# A two-helix minibinder against a DUF806 family protein

The starting design is a 66-residue minibinder whose two helices lie against a DUF806 family protein, or possibly one domain of it. Every structure and outcome described here is computed, and none has been measured.

Target sequence: MIELPVISVRKLIVAANFDWVDQGNIVTSVLPADIDESVTSILLRDASSEGLAMHGDNMPHALAARVEVQIFFKKDLDVNPLGCKLLAMNMLSQNGWLVDTDRPLSADPDTGQFTATFYVKKKIIY

Starting design: DLYARLFFLYQRINRINRRYIEEVEKAAAGGNPDAYRYYRRKARRASRVLERIINRLEELQDEMQQ

Predicted starting complex, target first:
Amino acid sequence: MIELPVISVRKLIVAANFDWVDQGNIVTSVLPADIDESVTSILLRDASSEGLAMHGDNMPHALAARVEVQIFFKKDLDVNPLGCKLLAMNMLSQNGWLVDTDRPLSADPDTGQFTATFYVKKKIIY
Amino acid sequence: DLYARLFFLYQRINRINRRYIEEVEKAAAGGNPDAYRYYRRKARRASRVLERIINRLEELQDEMQQ
Repeated sequence: MIELPVISVRKLIVAANFDWVDQGNIVTSVLPADIDESVTSILLRDASSEGLAMHGDNMPHALAARVEVQIFFKKDLDVNPLGCKLLAMNMLSQNGWLVDTDRPLSADPDTGQFTATFYVKKKIIY
Repeated sequence: DLYARLFFLYQRINRINRRYIEEVEKAAAGGNPDAYRYYRRKARRASRVLERIINRLEELQDEMQQ
């Protein structure tokens, strides 16, 4: 049984129990524009390039899983955003999700809200 | 089986929703309020469907683990 990449990554982030993000703010199905700026949130989106690995034939298949991880830091910032980003990247790497793309921290010019974005990948053989 | 159908349905809807989100960003940058409202509504509906699929997949996984 193949788990959705976003479910796999969400479980790892929840299990890491970072003190700078509440479990209820690790989400997979909200728009960035709808993120609550008063809390830190982690938004996970499936960024896999192929879904065809789930064909029902008898051949072994691999899923080239890719997940976009976005951390929206609360407006009233009380943590080091780069430090938090590195903690999340390192934890996922230690659990077999390798960083594929890393983007510089961004700040909203109007609100000053920091956002960290990176991509992780894993080849899932089944 | 139901798990496989939901897995592939999620991936199909997710690809469509990524396009909706791109159109929202494009409309915001271009100052097109009608397109912004249209695609934001589409993206919100798709996102709610995706959330339900994820919840159902997690339930099915838990049932299989018992």

The ends of the binder gather around the target's N-terminal segment. Y3, F7 and Y10 of helix 1, with L57, Q61 and M64 of helix 2, cover target M1 to L4, while binder I54 and E58 rest on target I7. Farther along, helix 1 reaches target R45 and D46, and helix 2 follows the stretch from target T28 to D34. Each design is compared with the parent sequence, the best one found up to that point. Mutations always refer to the binder.

## The inner face of helix 1

The first design, Y10V+A43L, changes a tyrosine that lies on target L4 and an alanine that touches target L31. The calculation strongly disfavors it. No reliable binding pose emerges, so the new contacts are unknown. Valine may be too short to cover the target's L4, or leucine too bulky beside its L31, but the pair cannot separate these explanations.

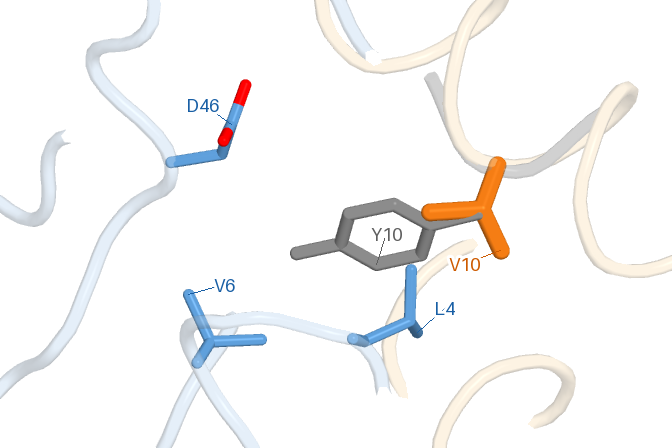
Y10V beside target L4, V6 and D46, with the old side chain in gray, the new one in orange and target residues in blue. Dashes in these pictures mark polar contacts in a single prediction; the text counts only contacts that most of the models share.

F7Y+Y10M alters both aromatic residues on target L4, the first of which also touches target I2. This design too is strongly disfavored, and the binder cannot be placed with confidence. Both designs so far remove the ring at position 10, which suggests, without proving, that it matters.

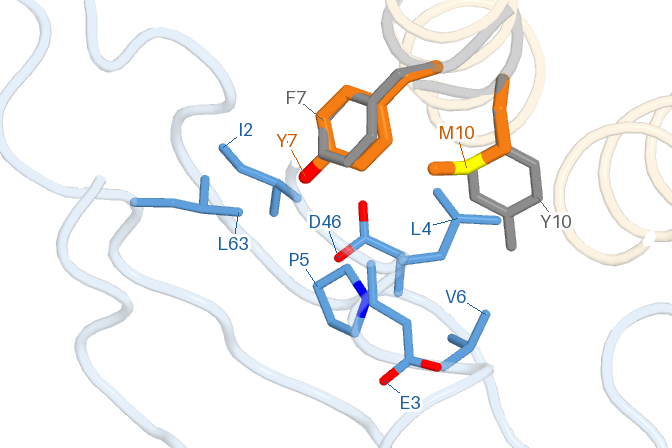
F7Y+Y10M near target I2, L4, V6 and D46.

In I21K+R44S, the outgoing isoleucine contacts target L31 and R45, and the outgoing arginine lies along target L31 and pairs with target D34. The pair is disfavored by the calculation, and its pose is uncertain. Lysine would bring a positive charge toward the target's R45, while serine could not keep the salt bridge. Either might contribute.

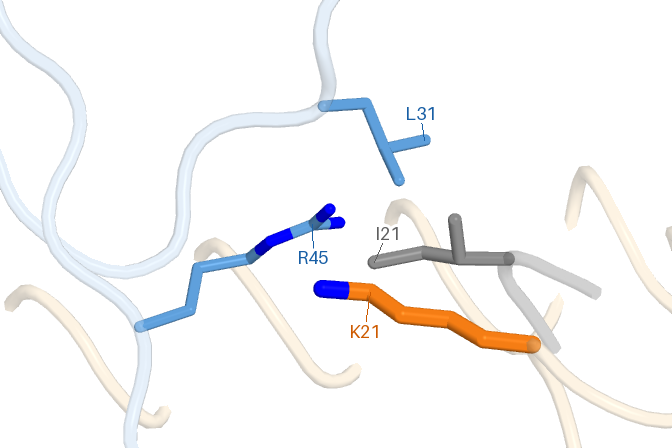
I21K beside target L31 and R45.

I21V alone trims a methyl group from that same isoleucine between target L31 and R45. It is also disfavored, again without a dependable pose. In this parent sequence, the full reach of isoleucine may be needed to span the two target side chains.

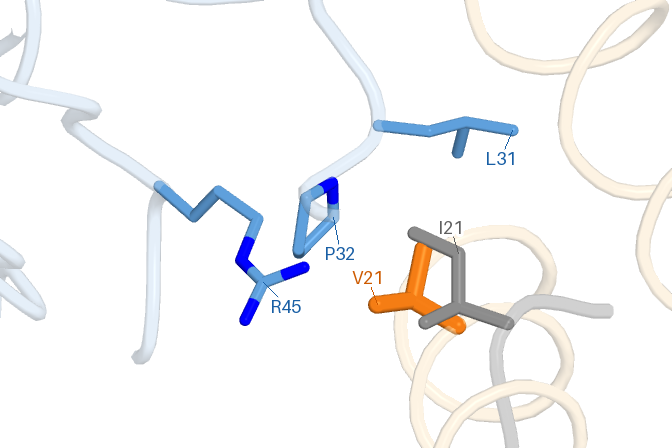
I21V near target L31, P32 and R45.

N14F+R18E replaces an asparagine hydrogen-bonded to the backbone of target D46 and an arginine that grazes target R45, D46, A47 and E68. The calculation disfavors the result. Binder F14 rests on the target's D46 but cannot form the hydrogen bond, and binder E18 finds no lasting partner, although binder Q11 gains contact with target L52. A patch with two carboxylates plausibly suits the original polar and basic pair better.

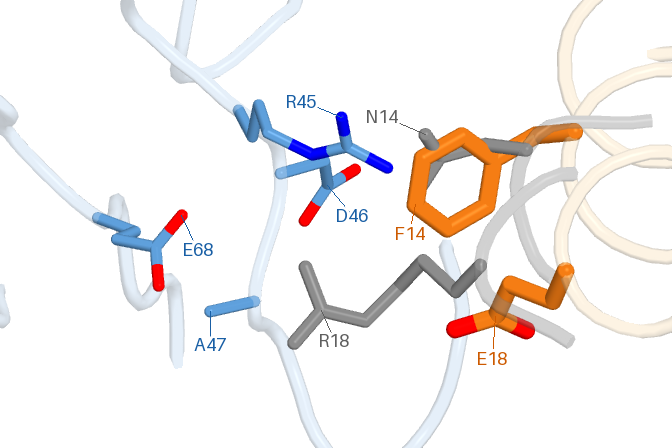
N14F+R18E with target R45, D46, A47 and E68.

F7Y by itself adds a hydroxyl to the ring lying on target I2 and L4. This design is favored and becomes the parent sequence. The tyrosine keeps those contacts and extends to target E3 and L52, while binder Q11 now touches target G51 and hydrogen-bonds to the L52 backbone. The longer side chain appears to link two target loops. The result also makes Y10M the likelier source of the loss in F7Y+Y10M.

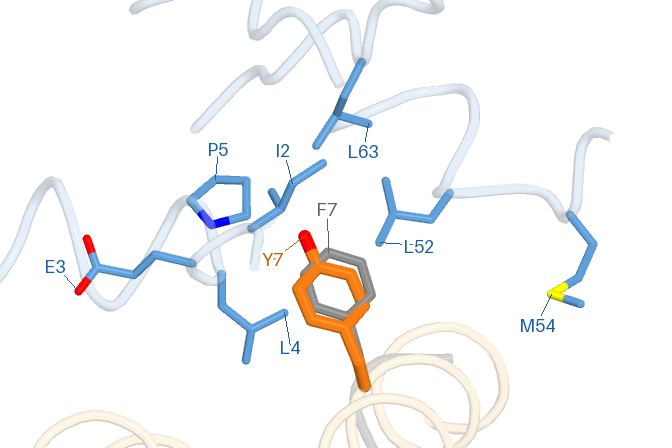
F7Y among target I2, E3, L4 and L52.

## Helix 2 and the target loop from S29 to D34

S47V puts a branched hydrocarbon in place of a serine that sits against target S29. The calculation disfavors it. Valine still touches that residue, but helix 1 loses the hold of Q11 on target G51 and L52 and the hydrogen bond from R18 to the target's D46 backbone. Added bulk at this close approach may shift the whole binder.

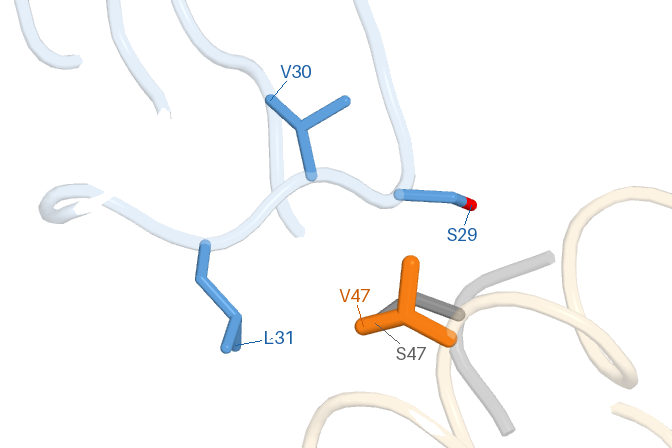
S47V next to target S29, V30 and L31.

Y3E+R44L changes two distant sites. The tyrosine covers target M1 and hydrogen-bonds to the backbone of target I2, and the arginine contacts target L31 and D34. This combination is strongly disfavored. The new residues still touch the target's M1 and L31, but the hydrogen bond and the salt bridge are gone, and contacts gained elsewhere do not compensate. The new glutamate may also be repelled by the target's own E3. Neither mutation can be blamed individually.

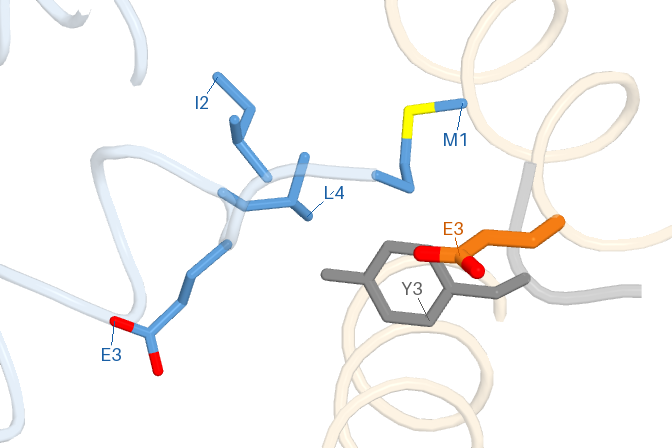
Y3E beside target M1, I2, E3 and L4.

Y36V removes a ring that only brushes target A33. The calculation is indifferent, and the parent sequence stays. Valine makes no persistent contact, and the salt bridge from binder R40 to target D34 lapses, suggesting that neither the ring nor this charge pair contributes much here.

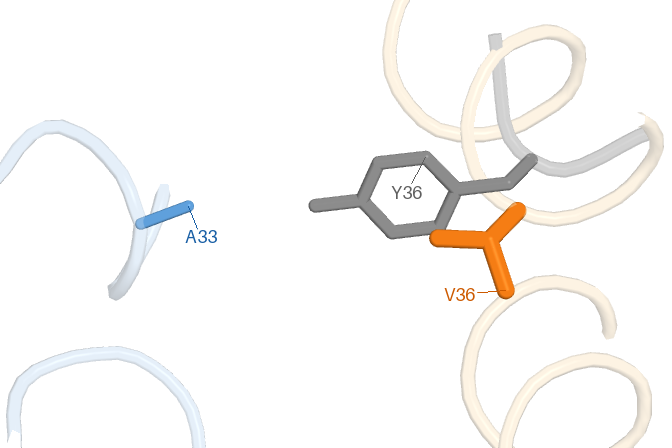
Y36V near target A33.

R40V+E51Q replaces that arginine, paired with target D34, and a glutamate with a backbone hydrogen bond to target S29. The design is favored by the calculation, and both mutations are carried forward. Binder V40 only skims target L31, whereas binder Q51 hydrogen-bonds to target T28 and lies against S29. A neutral amide can both donate and accept hydrogen bonds and is cheaper to bury than a carboxylate, which may explain the gain, though its effect is not isolated.

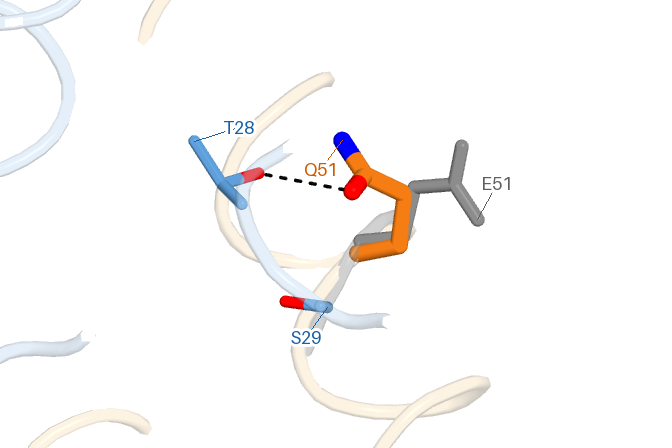
E51Q beside target T28 and S29.

## The target's N-terminal segment and its neighbors

Q61Y+M64A changes a glutamine that touches target M1 and hydrogen-bonds to target E3, along with a methionine that also lies on target M1. The calculation favors the pair, which enters the parent sequence. Binder Y61 gives up the hydrogen bond but spreads across target M1, I2 and E3, and binder A64 still reaches M1. Elsewhere, binder Y10 gains a hydrogen bond to target D46, and binder I54 meets target L4. A broad ring probably suits this segment, perhaps with alanine making room for it.

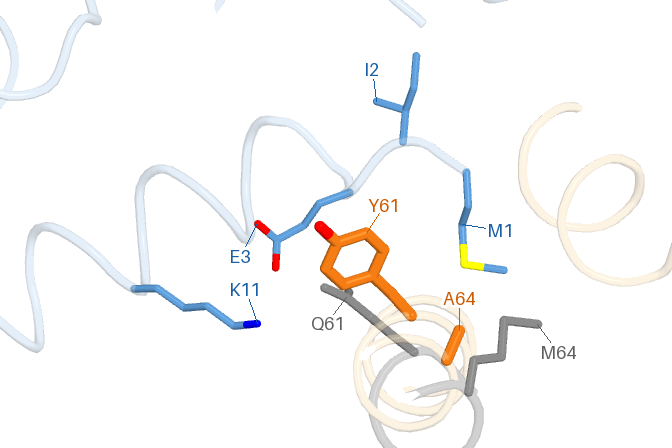
Q61Y+M64A around target M1, I2, E3 and K11.

Q11A shortens a glutamine resting on target G51. It is neither favored nor disfavored, and is not retained. Alanine touches target L52 instead, so the amide seems dispensable in this background.

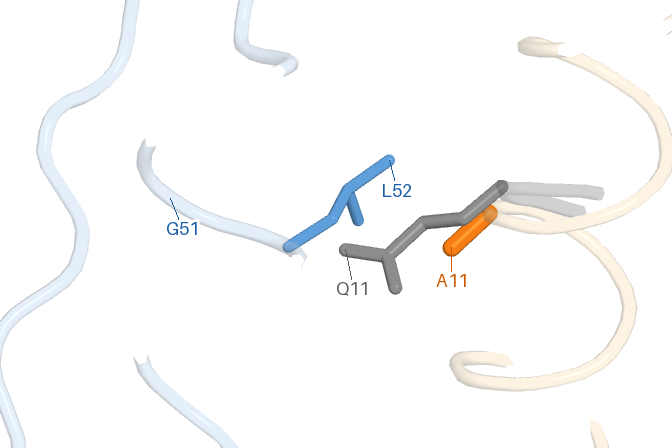
Q11A beside target G51 and L52.

L57N+A64I exchanges a leucine packed against target L4 and the alanine on target M1. This design is disfavored. Binder N57 hydrogen-bonds to the backbone of target I2 and L4 and touches L4 and I7, while binder I64 stays on target M1. Binder Y7 moves from target L52 to L63. The new hydrogen bonds may not repay the cost of burying a polar group among hydrophobic ones, although the isoleucine could also be responsible.

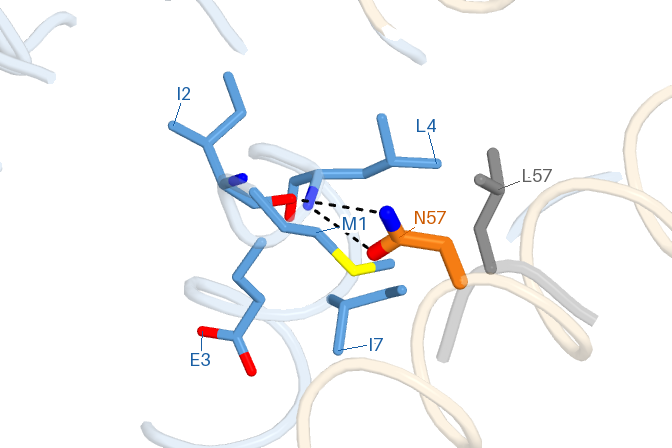
L57N with target M1, I2, E3, L4 and I7.

## Along the length of both helices

A28K+S47G alters an alanine with no regular target contact and the serine that touches target S29 and hydrogen-bonds to its backbone. The calculation favors this design, making it the new parent sequence. Binder G47 hydrogen-bonds to target S29 through its own backbone. Binder K28 and Y36 both reach target P109, and binder E25 forms a salt bridge with target R103. Glycine may allow a closer approach, consistent with the earlier cost of valine, but the lysine could equally be what engages the new patch.

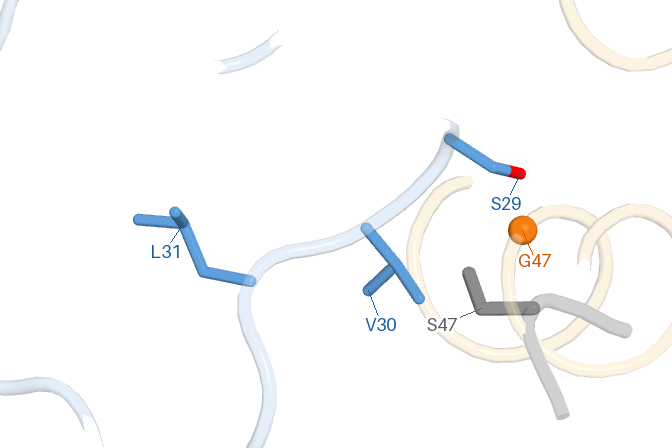
S47G next to target S29, V30 and L31.

I21V+R45K shortens the isoleucine, whose only steady partner is now target R45, and replaces the binder's own R45, which has none. The calculation registers no clear difference, so the parent sequence is kept. Valine maintains the contact and lysine stays free of the target, as would be expected of conservative changes at lightly used positions.

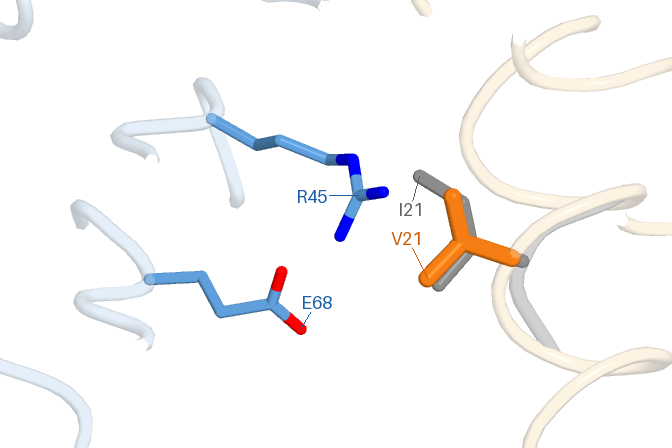
I21V near target R45 and E68.

D1S+E23Q removes two negative charges, neither in sustained contact with the target. The outcome is essentially unchanged, and the mutations are dropped. The new residues also make no lasting contact. Binder R18 trades its salt bridge to target E68 for a hydrogen bond to the target's S48 backbone, suggesting that it has interchangeable partners.

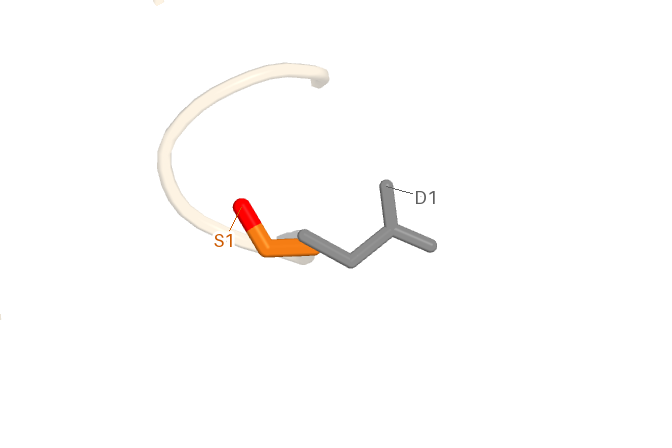
D1S, with no target residue close enough to be drawn.

I21V then returns alone, at the isoleucine lying on target R45. The calculation rates it level with the parent sequence, which stands. Valine keeps the contact. The same mutation was disfavored in the starting design, where the isoleucine also touched target L31, so the extra methyl may matter only when it has that second partner.

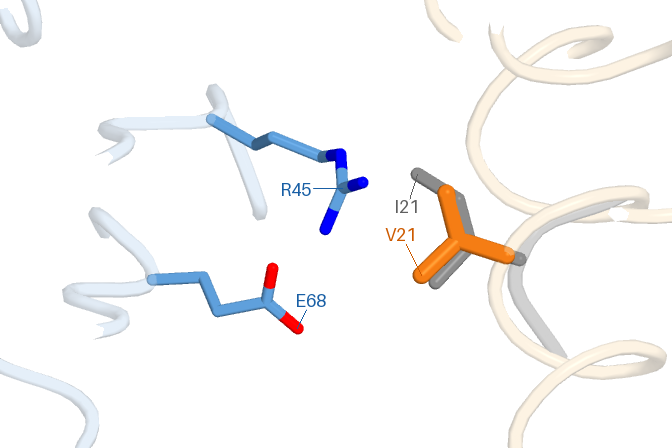
I21V as a single mutation, near target R45 and E68.

Y3D+I54F replaces the tyrosine on target M1 and the I2 backbone, and the isoleucine seated on target L4 and I7. The calculation disfavors it heavily. The aspartate loses steady contact with the target, and the phenylalanine touches target L4, V6 and T28 but leaves I7. Binder Y10, G47 and A64 also lose their hold on target L4, S29 and M1, respectively. The larger ring may pry the surfaces apart, and an acid at position 3 again accompanies a large loss, but neither effect is isolated.

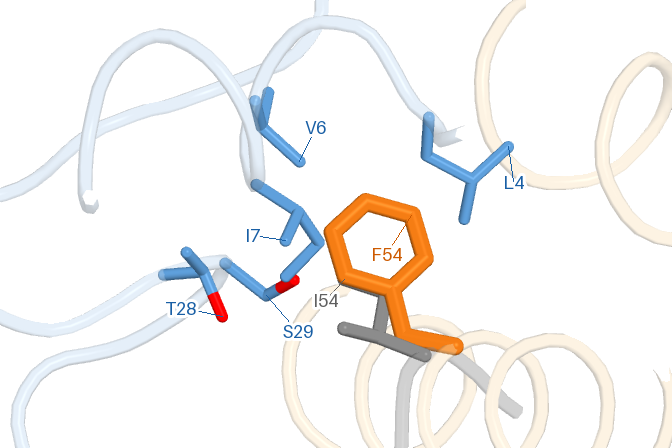
I54F among target L4, V6, I7, T28 and S29.

N55D adds a charge at an asparagine with no stable target contact. The calculation shows no preference, and the mutation is not kept. The aspartate likewise has no partner on the target, which probably explains the tolerance.

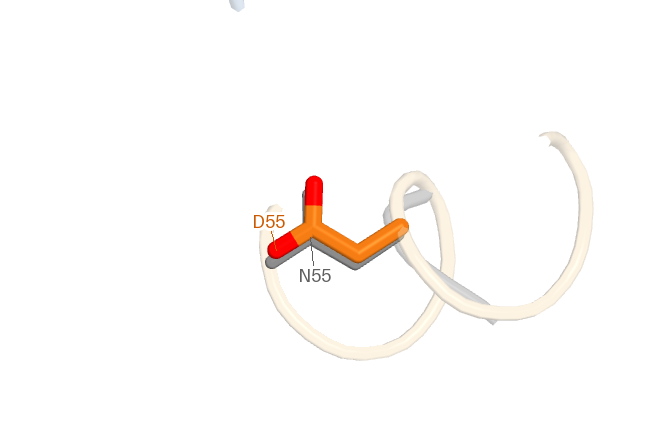
N55D, with no target residue near enough to be shown.

## The interface as a whole

The best design carries F7Y+A28K+R40V+S47G+E51Q+Q61Y+M64A. It is strongly favored over the starting design, and its interface is predicted with confidence.

Final design: DLYARLYFLYQRINRINRRYIEEVEKAKAGGNPDAYRYYVRKARRAGRVLQRIINRLEELYDEAQQ

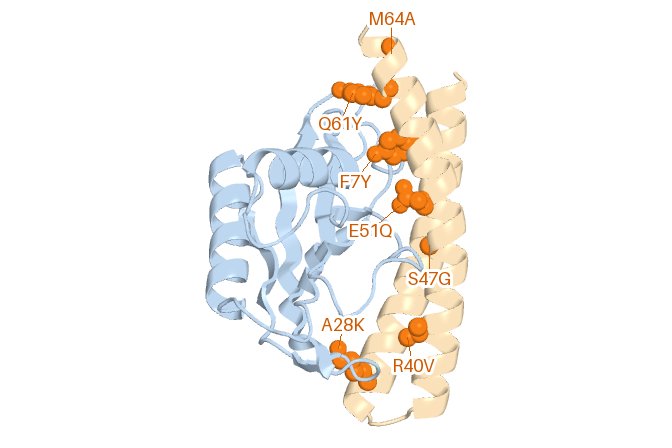
The final complex, with the target in pale blue, the binder in pale orange and the side chains that differ from the start as orange spheres.

The predictions favor a binder that encloses the target's M1 to I7 with aromatic and aliphatic side chains: tyrosines at binder positions 3, 7, 10 and 61, isoleucine at 54 and leucine at 57. Only the tyrosine at 7 is supported by a single mutation, and the others rest on paired changes. Against target T28 and S29, the favored binder residues are a very small one at 47 and a neutral amide at 51.

Polar contacts complete the modelled interface. Binder N14 and R18 face target D46 and E68, and binder R44 reaches the backbone of target L31. Binder E25 pairs with target R103, while binder K28 and Y36 lie on target P109. Binder positions 1, 11, 23, 45 and 55 tolerate the changes tried, and 21 accepts valine in the final background.

The calculation disfavors valine at binder position 47. It also disfavors the combinations that put an acid at 3, remove the ring at 10, replace the arginine at 44, enlarge 54, make 57 polar, or pair a ring at 14 with an acid at 18. Overall, it favors close, well-fitted packing around the target's L4, with hydrogen bonds and charges arranged around that core.